A serine lies among the hydrophobic side chains on one helical face of our target, a DUF5082 domain-containing protein from Clostridium. It offers hydrogen bonds on an otherwise oily stretch, with charged residues farther out. Every structure and binding outcome here comes from computation, with nothing measured.

The target sequence is: MSHKSIMRQIRKYEKLKSETEEELKIYEKRLENLLAFKARFISGKEEFDYNINHRRVRAENVGSMSKHIKSGQAYCKGMLEDLTGEKYQMAVKNINSISESIEIVIKCLEEKIEDLKAQIAEYDRIIEDLYDELDRDDD

The starting design, a 71-residue minibinder, is: SDKEEAKKIGKELKKKLDSGDLSPTQATAIKLAIEVLDDFEDIDDDDGSDYFNGILEAIFEYAKILLKVFE

Computed backbone of the complex, before any changes:
């Protein structure tokens, strides 16, 4: 190939590399944002667990202190059912579903990032080979 | 309201799912979020659920992140 043709191909792959590097930055930022969110979500889950456990212990203490008082026993029973029953189980299920979704998306983003890095490395190899060809075609 | 926001976000996620542009793995992630938002639409705002509010806000934030990621 002529020097002019080789230089044209070098410019082509340098442009493709630059565009892929821009895309890589976008996906790295998306992953960074999602990991920051995951950390906040874990903290929120821990706070939820703490609040439920604290309220459960409090309701049990009211029940123990009001053993012979029907209104205190009814309050304790109602509170414990709200804190350990259907609503609690739905909340746990929903938290676990969101946790599963987060992990899936993290993996998708990581795979995309690795694919983009592999593309950049391939463009670098092609450009290097084109510069080597340019040197061999030297006058 | 929170119910109206959940419905709006859920509809947008359903549109992404129906677009056909998602891998099965990506679709699974979105379906999980949709199911959670649908469950939330049925929750009564007036019960003693103040301790769920932090998790609810996180669920809304996550759904918005999903819309961005799959843009």
């Amino acid at each position: 190939m002529s020097h002019k043709s080789i230089m044209r191909q070098i410019r082509k792959y340098e442009k493709l590399k630059s565009e892929t590097e821009e895309e890589l930055k976008i996906y790295e930022k998306r992953l960074e944002n999602l990991l920051a969110f995951k950390a906040r979500f874990i903290s929120g889950k821990e706070e939820f667990d703490y609040n439920i456990n604290h309220r459960r212990v409090r309701a049990e203490n009211v029940g123990s202190m009001s053993k012979h008082i029907k209104s205190g026993q009814a309050y304790c029973k109602g509170m414990l059912e709200d804190l350990t029953g259907e609503k609690y189980q739905m909340a746990v299920k929903n938290i676990n579903s969101i946790s599963e979704s987060i992990e899936i998306v993290i993996k998708c983003l990581e795979e995309k990032i690795e694919d983009l890095k592999a593309q950049i490395a391939e463009y670098d190899r092609i450009i290097e080979d084109l510069y080597d060809e340019l040197d061999r075609d030297d006058d | 309201s929170d119910k109206e926001e959940a419905k709006k976000i859920g509809k947008e996620l359903k549109k992404k799912l129906d677009s056909g542009d998602l891998s099965p793995t990506q679709a699974t992630a979105i379906k999980l979020a949709i199911e959670v938002l649908d469950d939330f639409e049925d929750i009564d705002d007036d019960d003693g659920s103040d301790y769920f509010n932090g998790i609810l806000e996180a669920i809304f934030e996550y759904a918005k992140i999903l819309l961005k990621v799959f843009e």

That serine is the target's Ser101, and the binder meets it from its second and third helices. Each trial makes substitutions in the parent sequence, the best binder so far.

## Tryptophans at 36 and 51

What happens if we change valine 36 to tryptophan and tyrosine 51 to tryptophan? The binder is far less likely to bind, by the model. Val36 rests on the target's Asn94 and Ile98, and Tyr51 on its Ile52 and Arg55, but the variant has no reliable placement. The large rings may not fit, though either could be responsible.

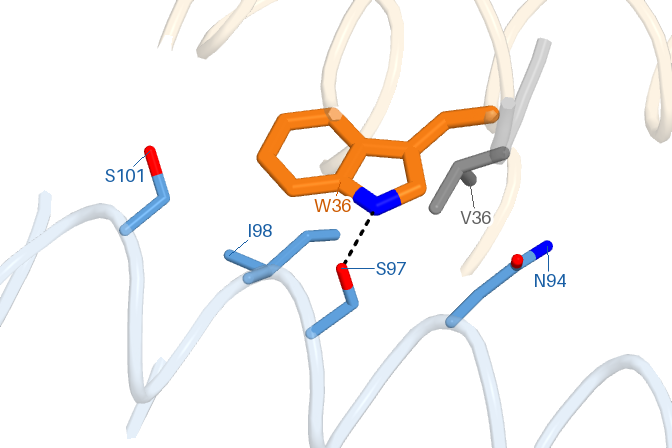
Valine 36 to tryptophan near target Asn94 and Ile98, with the old side chain gray, the new one orange and target residues blue. In every panel, a dashed line is a polar contact in that particular model; the discussion ignores those that don't recur across predictions.

## Around the serine

Suppose we change alanine 29 to proline, tyrosine 62 to glutamine, isoleucine 65 to methionine and valine 69 to phenylalanine? Predicted affinity is much lower, and the model cannot settle on a complex. In the parent, Tyr62 and the backbone of Ala29 hydrogen-bond to the target's Ser101, while Ile65 and Val69 touch its Phe37 and Leu109, respectively. Proline could distort the helix and glutamine removes a ring, but their effects cannot be separated.

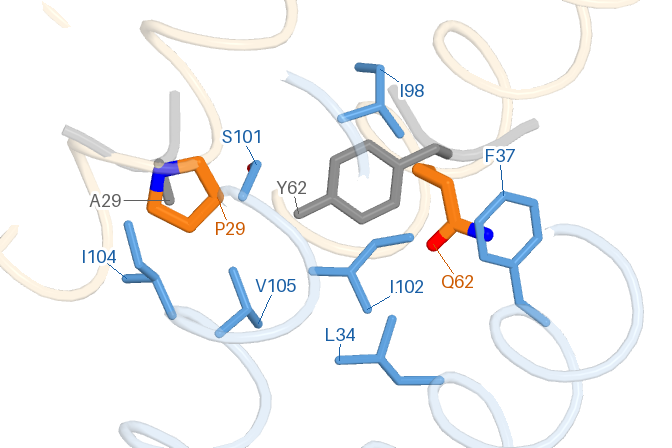
Tyrosine 62 to glutamine and alanine 29 to proline, overlaid on the parent's pose near target Phe37, Ser101 and Ile104.

## Across both helices

How about threonine 25 to valine, leucine 32 to phenylalanine, isoleucine 55 to valine and glutamate 61 to tyrosine? This is predicted to weaken binding greatly, leaving no dependable pose. Thr25 only grazes the target, but Leu32 lies against its Ser97, Glu100 and Ser101, and Ile55 against its Phe48 and Ile95. Tyrosine also cannot keep Glu61's salt bridge to target Arg40, one possible cost among several.

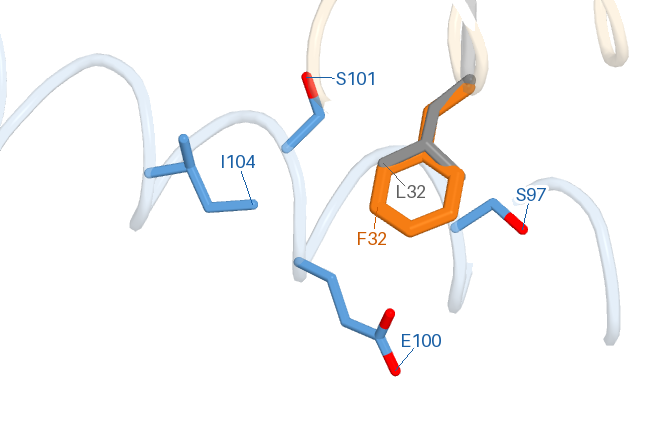
Leucine 32 to phenylalanine beside target Ser97, Glu100 and Ser101.

## Along the third helix

What follows from alanine 58 to arginine, glutamate 61 to phenylalanine, valine 69 to methionine and phenylalanine 70 to valine? Predicted affinity falls steeply, and placement becomes uncertain. Ala58 faces the target's Phe41 and Phe70 its Val105, so we put charge at one hydrophobic contact and shrink another. The acid that pairs with target Arg40 goes too.

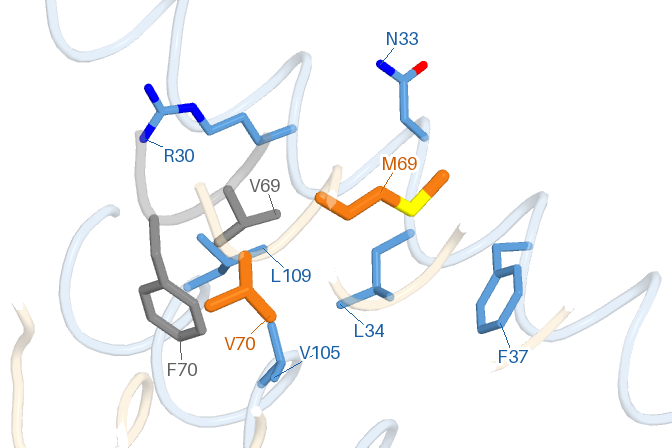
Valine 69 to methionine and phenylalanine 70 to valine near target Arg30, Val105 and Leu109.

## Positions 55 and 66

And isoleucine 55 to methionine with leucine 66 to tyrosine? The model makes binding much less likely and offers no trustworthy complex. Flexible methionine may fill the space by target Phe48 and Ile95 less well. Alternatively, tyrosine may crowd target Ser101 and Val105, which Leu66 only brushes.

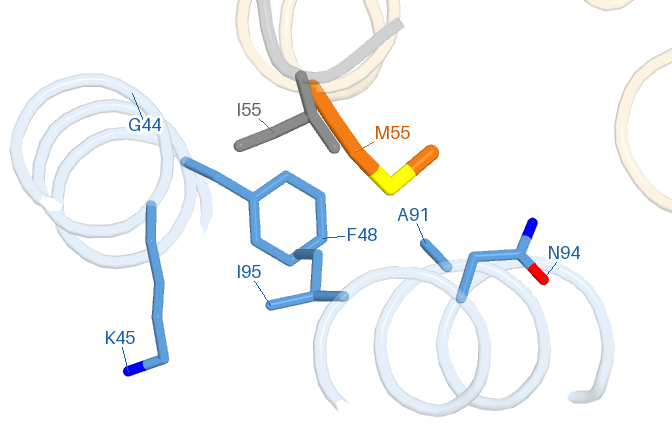
Isoleucine 55 to methionine near target Phe48 and Ile95.

## Positions 25 and 58

What does threonine 25 to tyrosine do alongside alanine 58 to arginine? The pair is predicted to weaken binding sharply, with no clear docking. Thr25 makes only glancing contact with target Ile104 and Cys108. Arginine at 58 may be uncomfortable against target Phe41 and near the like charge of Arg40, but it is never tested alone.

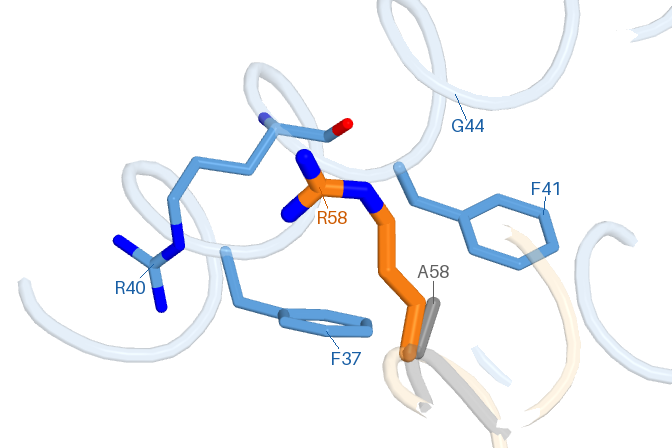
Alanine 58 to arginine near target Phe37, Arg40 and Phe41.

## Proline at 62

What if we change only tyrosine 62 to proline? Predicted affinity is far lower. Tyr62 nestles among the target's Leu34, Phe37, Ile98 and Ile102, hydrogen-bonding to Ser101 and to the backbone of Ser101 and Ile102. The variant has no convincing pose, plausibly because proline supplies neither ring nor hydroxyl and also strains the helix.

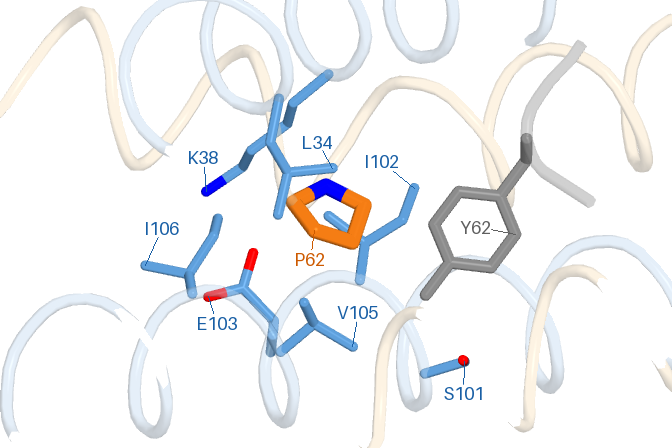
Tyrosine 62 to proline, overlaid on the parent's pose near target Leu34, Ser101 and Ile102.

## Rearranging acids

Where do aspartate 39 to glutamate, glutamate 61 to leucine, leucine 66 to phenylalanine and valine 69 to glutamate take us? To a design far less likely to bind, by the model, with its position unresolved. The acid that pairs with target Lys93 is lengthened, and the one pairing with Arg40 is removed. A new charge also replaces the valine against target Leu109, and any of these might matter.

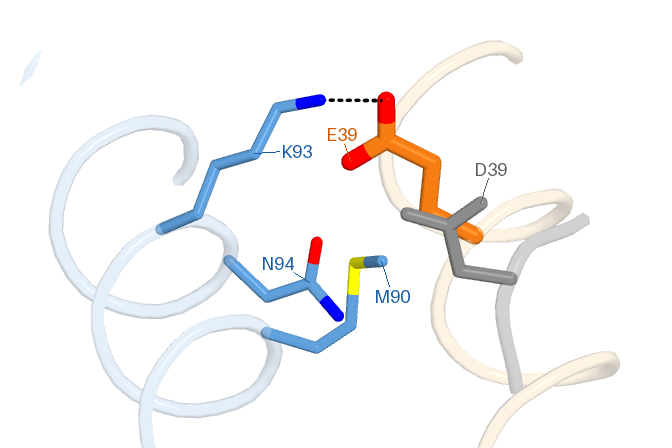
Aspartate 39 to glutamate near target Met90, Lys93 and Asn94.

## A hydroxyl at 70

What difference does phenylalanine 70 to tyrosine make? A large one: predicted affinity is much lower. Phe70 sits against the target's Val105, whereas tyrosine only skims Val105 and Cys108. The added hydroxyl may displace the ring, although this modest contact change hardly explains so large a loss.

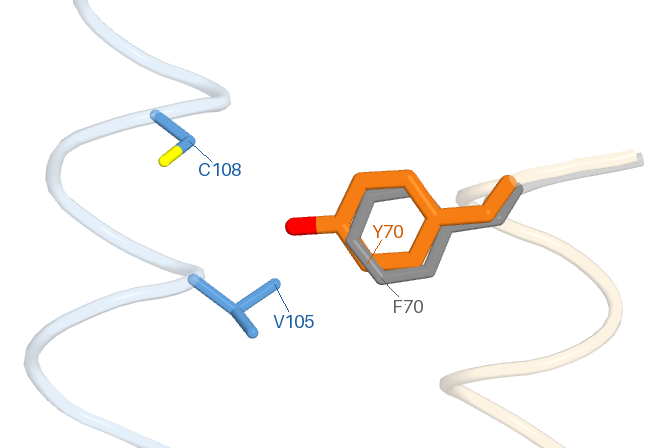
Phenylalanine 70 to tyrosine beside target Val105 and Cys108.

## Positions 29 and 71

Now take alanine 29 to phenylalanine and glutamate 71 to alanine: what do we get? Binding is predicted to weaken severely, and no firm pose emerges. Glu71 scarcely reaches target Arg30, while Ala29 sits close against Ser101 and Ile104. Crowding by the ring seems the likelier cause, though it is not isolated.

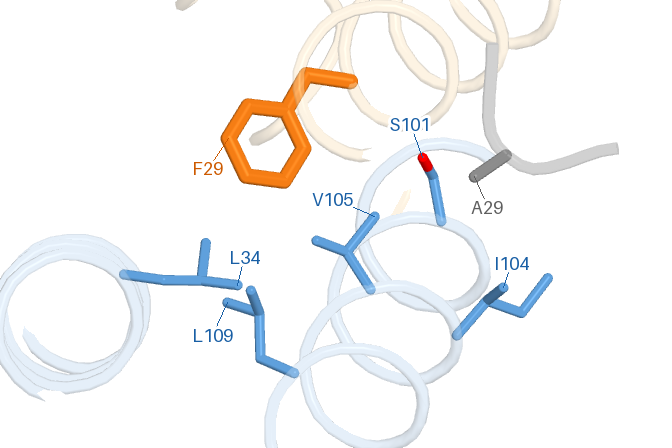
Alanine 29 to phenylalanine, overlaid on the parent's pose near target Ser101, Ile104 and Val105.

## Two small polar residues

What about alanine 29 to threonine with glutamate 61 to serine? Again the model finds binding far less likely and cannot place the binder securely. Threonine adds a branch where alanine closely approaches target Ser101. Serine gives up the charge that pairs with target Arg40 and much of the side chain that lies on Phe37.

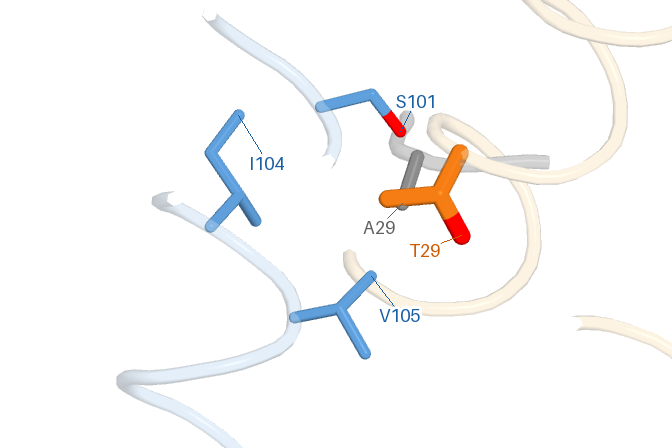
Alanine 29 to threonine near target Ser101 and Ile104.

## One carbon at 65

How does isoleucine 65 to valine fare? Predicted affinity drops a long way. Isoleucine leans on the target's Phe37, but valine loses that contact and merely grazes Leu34. This substitution stands alone, so we can reasonably infer that the extra reach matters.

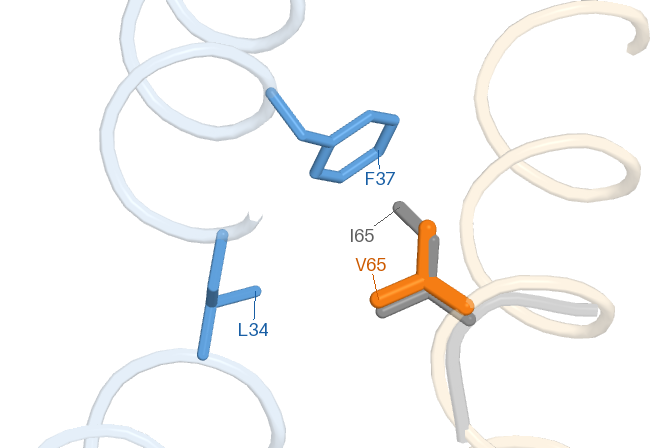
Isoleucine 65 to valine beside target Leu34 and Phe37.

## Methionine at 62

What happens with tyrosine 62 to methionine? It is predicted to weaken binding greatly, and the pose is no longer reliable. Methionine is hydrophobic and suits helices, so helix strain is an unlikely explanation. The pocket around target Phe37 and Ser101 probably needs tyrosine's ring, its hydroxyl, or both.

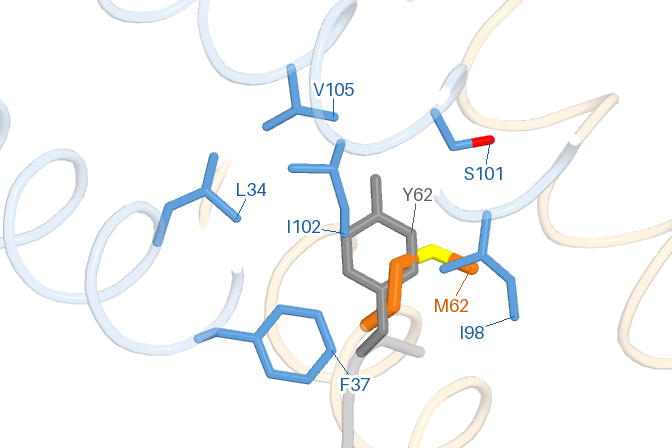
Tyrosine 62 to methionine among target Leu34, Phe37, Ser101 and Ile102.

## The loop at 49

What comes of serine 49 to aspartate? The binder is more likely to bind, by the model, and this becomes the parent sequence. Serine has no consistent target contact, while aspartate just reaches the target's Arg55, so charge attraction may help. Farther away, the binder's Val69 gains contact with target Val105.

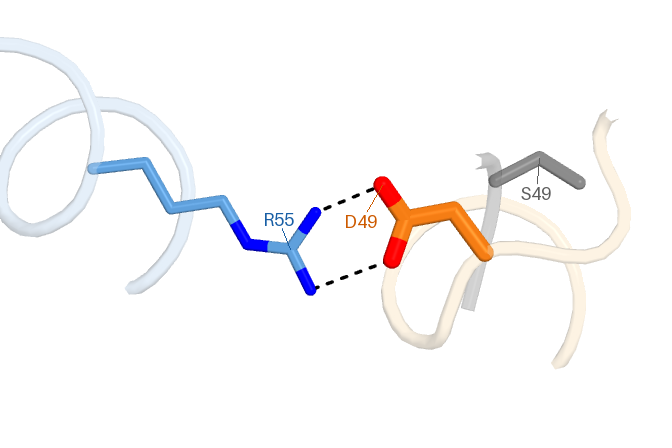
Serine 49 to aspartate near target Arg55.

## Positions 29, 51, 61 and 65

Suppose we now combine alanine 29 to valine, tyrosine 51 to arginine, glutamate 61 to methionine and isoleucine 65 to threonine? Predicted affinity is far lower, with no credible complex. Tyr51, now against target Phe48 and Ile52, becomes a positive residue near Arg55. The other substitutions enlarge the residue beside target Ser101, remove the partner of Arg40 and shorten the reach toward Phe37, so no single cause stands out.

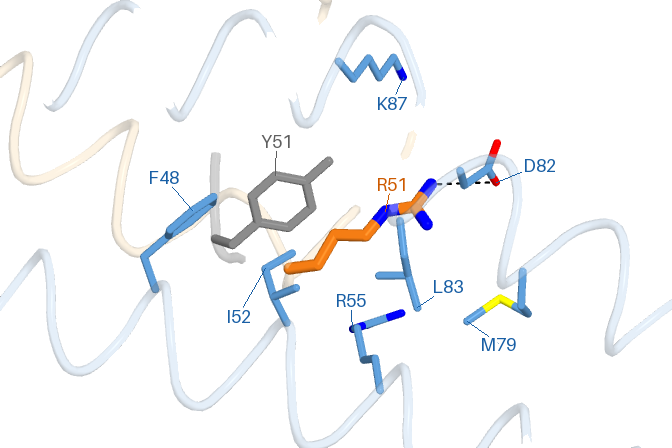
Tyrosine 51 to arginine near target Phe48, Ile52 and Arg55.

## Positions 51 and 56

What about tyrosine 51 to aspartate together with leucine 56 to tyrosine? The pair is predicted to strengthen binding, and both enter the parent sequence. Asp51 trades packing on target Phe48 and Ile52 for a hydrogen bond to Asn51 and a salt bridge to Arg55. The binder's Phe52 picks up target Ile52, and its Thr25 settles on Cys108. Neither residue at 56 shows steady target contact here, which points toward the aspartate without isolating it.

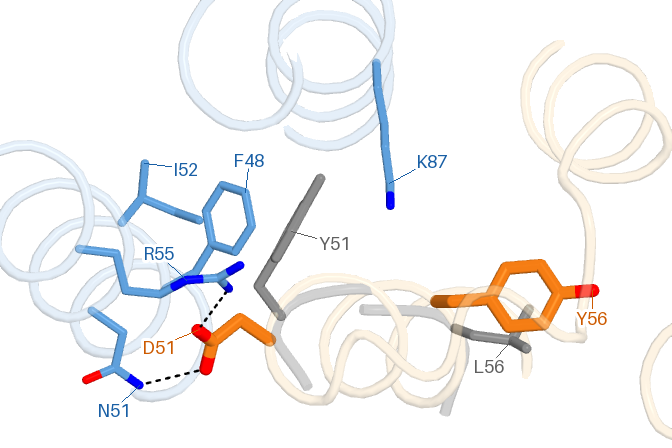
Tyrosine 51 to aspartate and leucine 56 to tyrosine, with target Phe48, Asn51 and Arg55.

## Positions 32, 33, 58 and 69

What do leucine 32 to glutamine, alanine 33 to valine, alanine 58 to leucine and valine 69 to isoleucine do together? Predicted affinity is higher, and all four are carried forward.

Gln32 adds hydrogen bonds to target Glu100 and the backbone of Ser101, where leucine could only pack. Leu58 covers target Phe37 as well as Phe41, and Ile69 extends from Val105 to Arg30 and Leu109. Val33, like alanine, touches the target only lightly. The new side chains seem to match their polar or hydrophobic surroundings, but the credit belongs to the set.

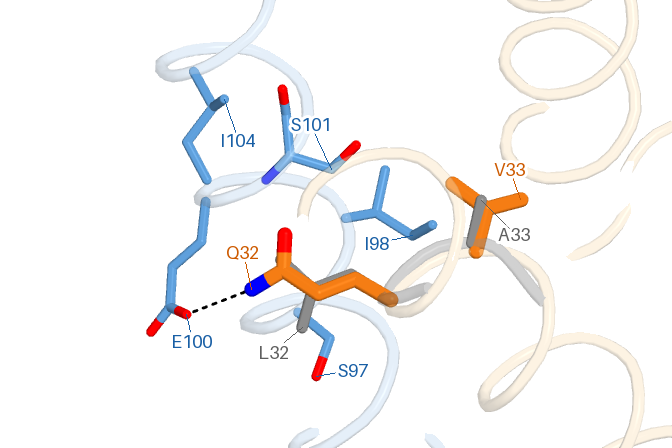
Leucine 32 to glutamine and alanine 33 to valine near target Ile98, Glu100 and Ser101.

## Positions 55, 58, 61 and 71

How do isoleucine 55 to leucine, leucine 58 to valine, glutamate 61 to proline and glutamate 71 to tyrosine compare? They are predicted to weaken binding, so the parent stays. Leu55 keeps target Phe48 and Ile95, but Val58 leaves Phe37 and Phe41 for Gly44. Pro61 loses the bridge to target Arg40 and hardly meets Phe37, while Tyr71 finds no lasting contact. Lost coverage of the aromatic patch may contribute.

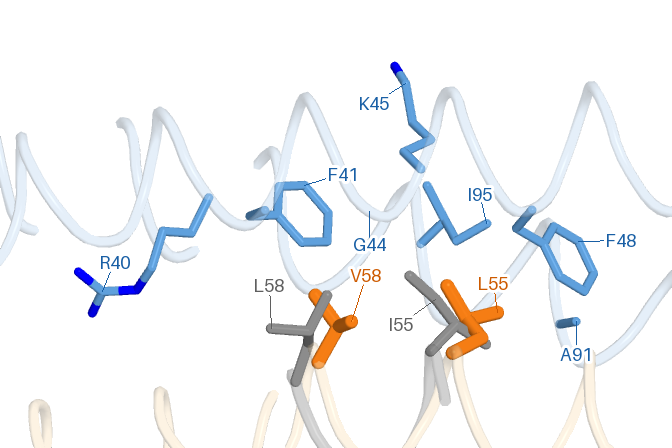
Isoleucine 55 to leucine and leucine 58 to valine near target Phe41, Gly44 and Phe48.

## A ring at 69

And isoleucine 69 to tyrosine? Predicted affinity is about the same, and the parent is retained. Tyrosine keeps the contacts with target Arg30 and adds a hydrogen bond to its backbone, but gives up Val105 and Leu109. The binder's Leu58 also loses target Phe37, so gains and losses may cancel.

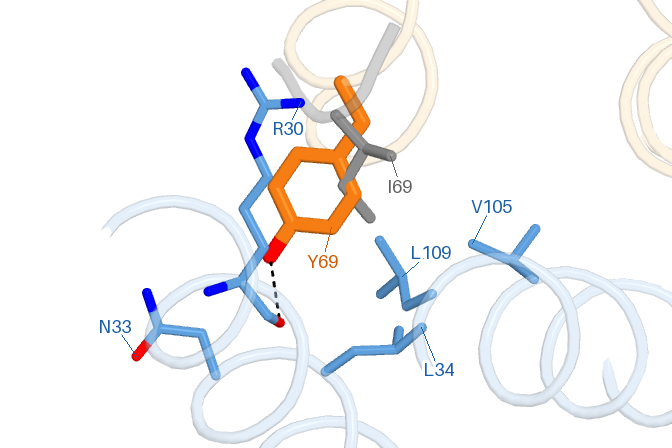
Isoleucine 69 to tyrosine near target Arg30, Val105 and Leu109.

## What the target asks for

The best design carries Gln32, Val33, Asp49, Asp51, Tyr56, Leu58 and Ile69, and its predicted affinity is far higher than the start's, with a confidently modelled interface. In this complex, Asp49 forms a salt bridge to target Arg55, and Tyr56 rests on Ala91 and hydrogen-bonds to Asn94.

Its sequence is: SDKEEAKKIGKELKKKLDSGDLSPTQATAIKQVIEVLDDFEDIDDDDGDDDFNGIYELIFEYAKILLKIFE

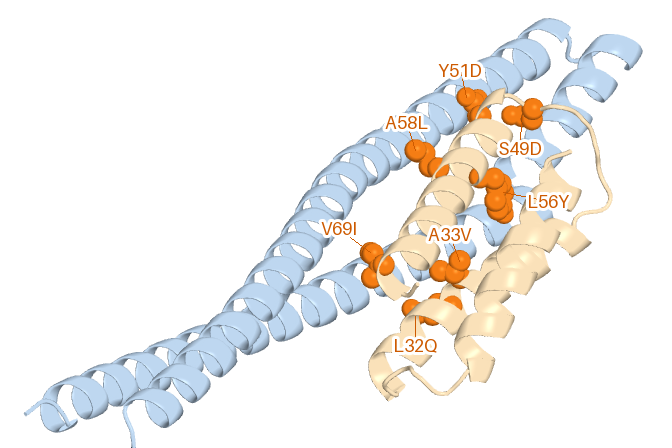
The whole final complex, with the target pale blue, the binder pale orange and side chains that differ from the start as orange spheres.

So what do the predictions favor? At the center, they favor the binder's Tyr62, which combines packing with hydrogen bonds at target Ser101, flanked by small Ala29 and polar Gln32. They favor hydrophobic side chains with enough reach: Leu58 and Ile65 over the target's Phe37 and Phe41 patch, Phe52 and Ile55 on its Phe48, and isoleucine at 69, where tyrosine does about as well. At the edges, they favor acids facing the target's bases: Asp49 and Asp51 at Arg55, Glu61 at Arg40, Asp39 at Lys93 and Asp47 at Lys87.

The clearest things to avoid are replacing the binder's Tyr62, shortening Ile65 and adding a hydroxyl to Phe70. The predictions also disfavor larger residues at 29, arginine at 51 or 58, and removing the acid at 61, though those changes are only seen in combination with others.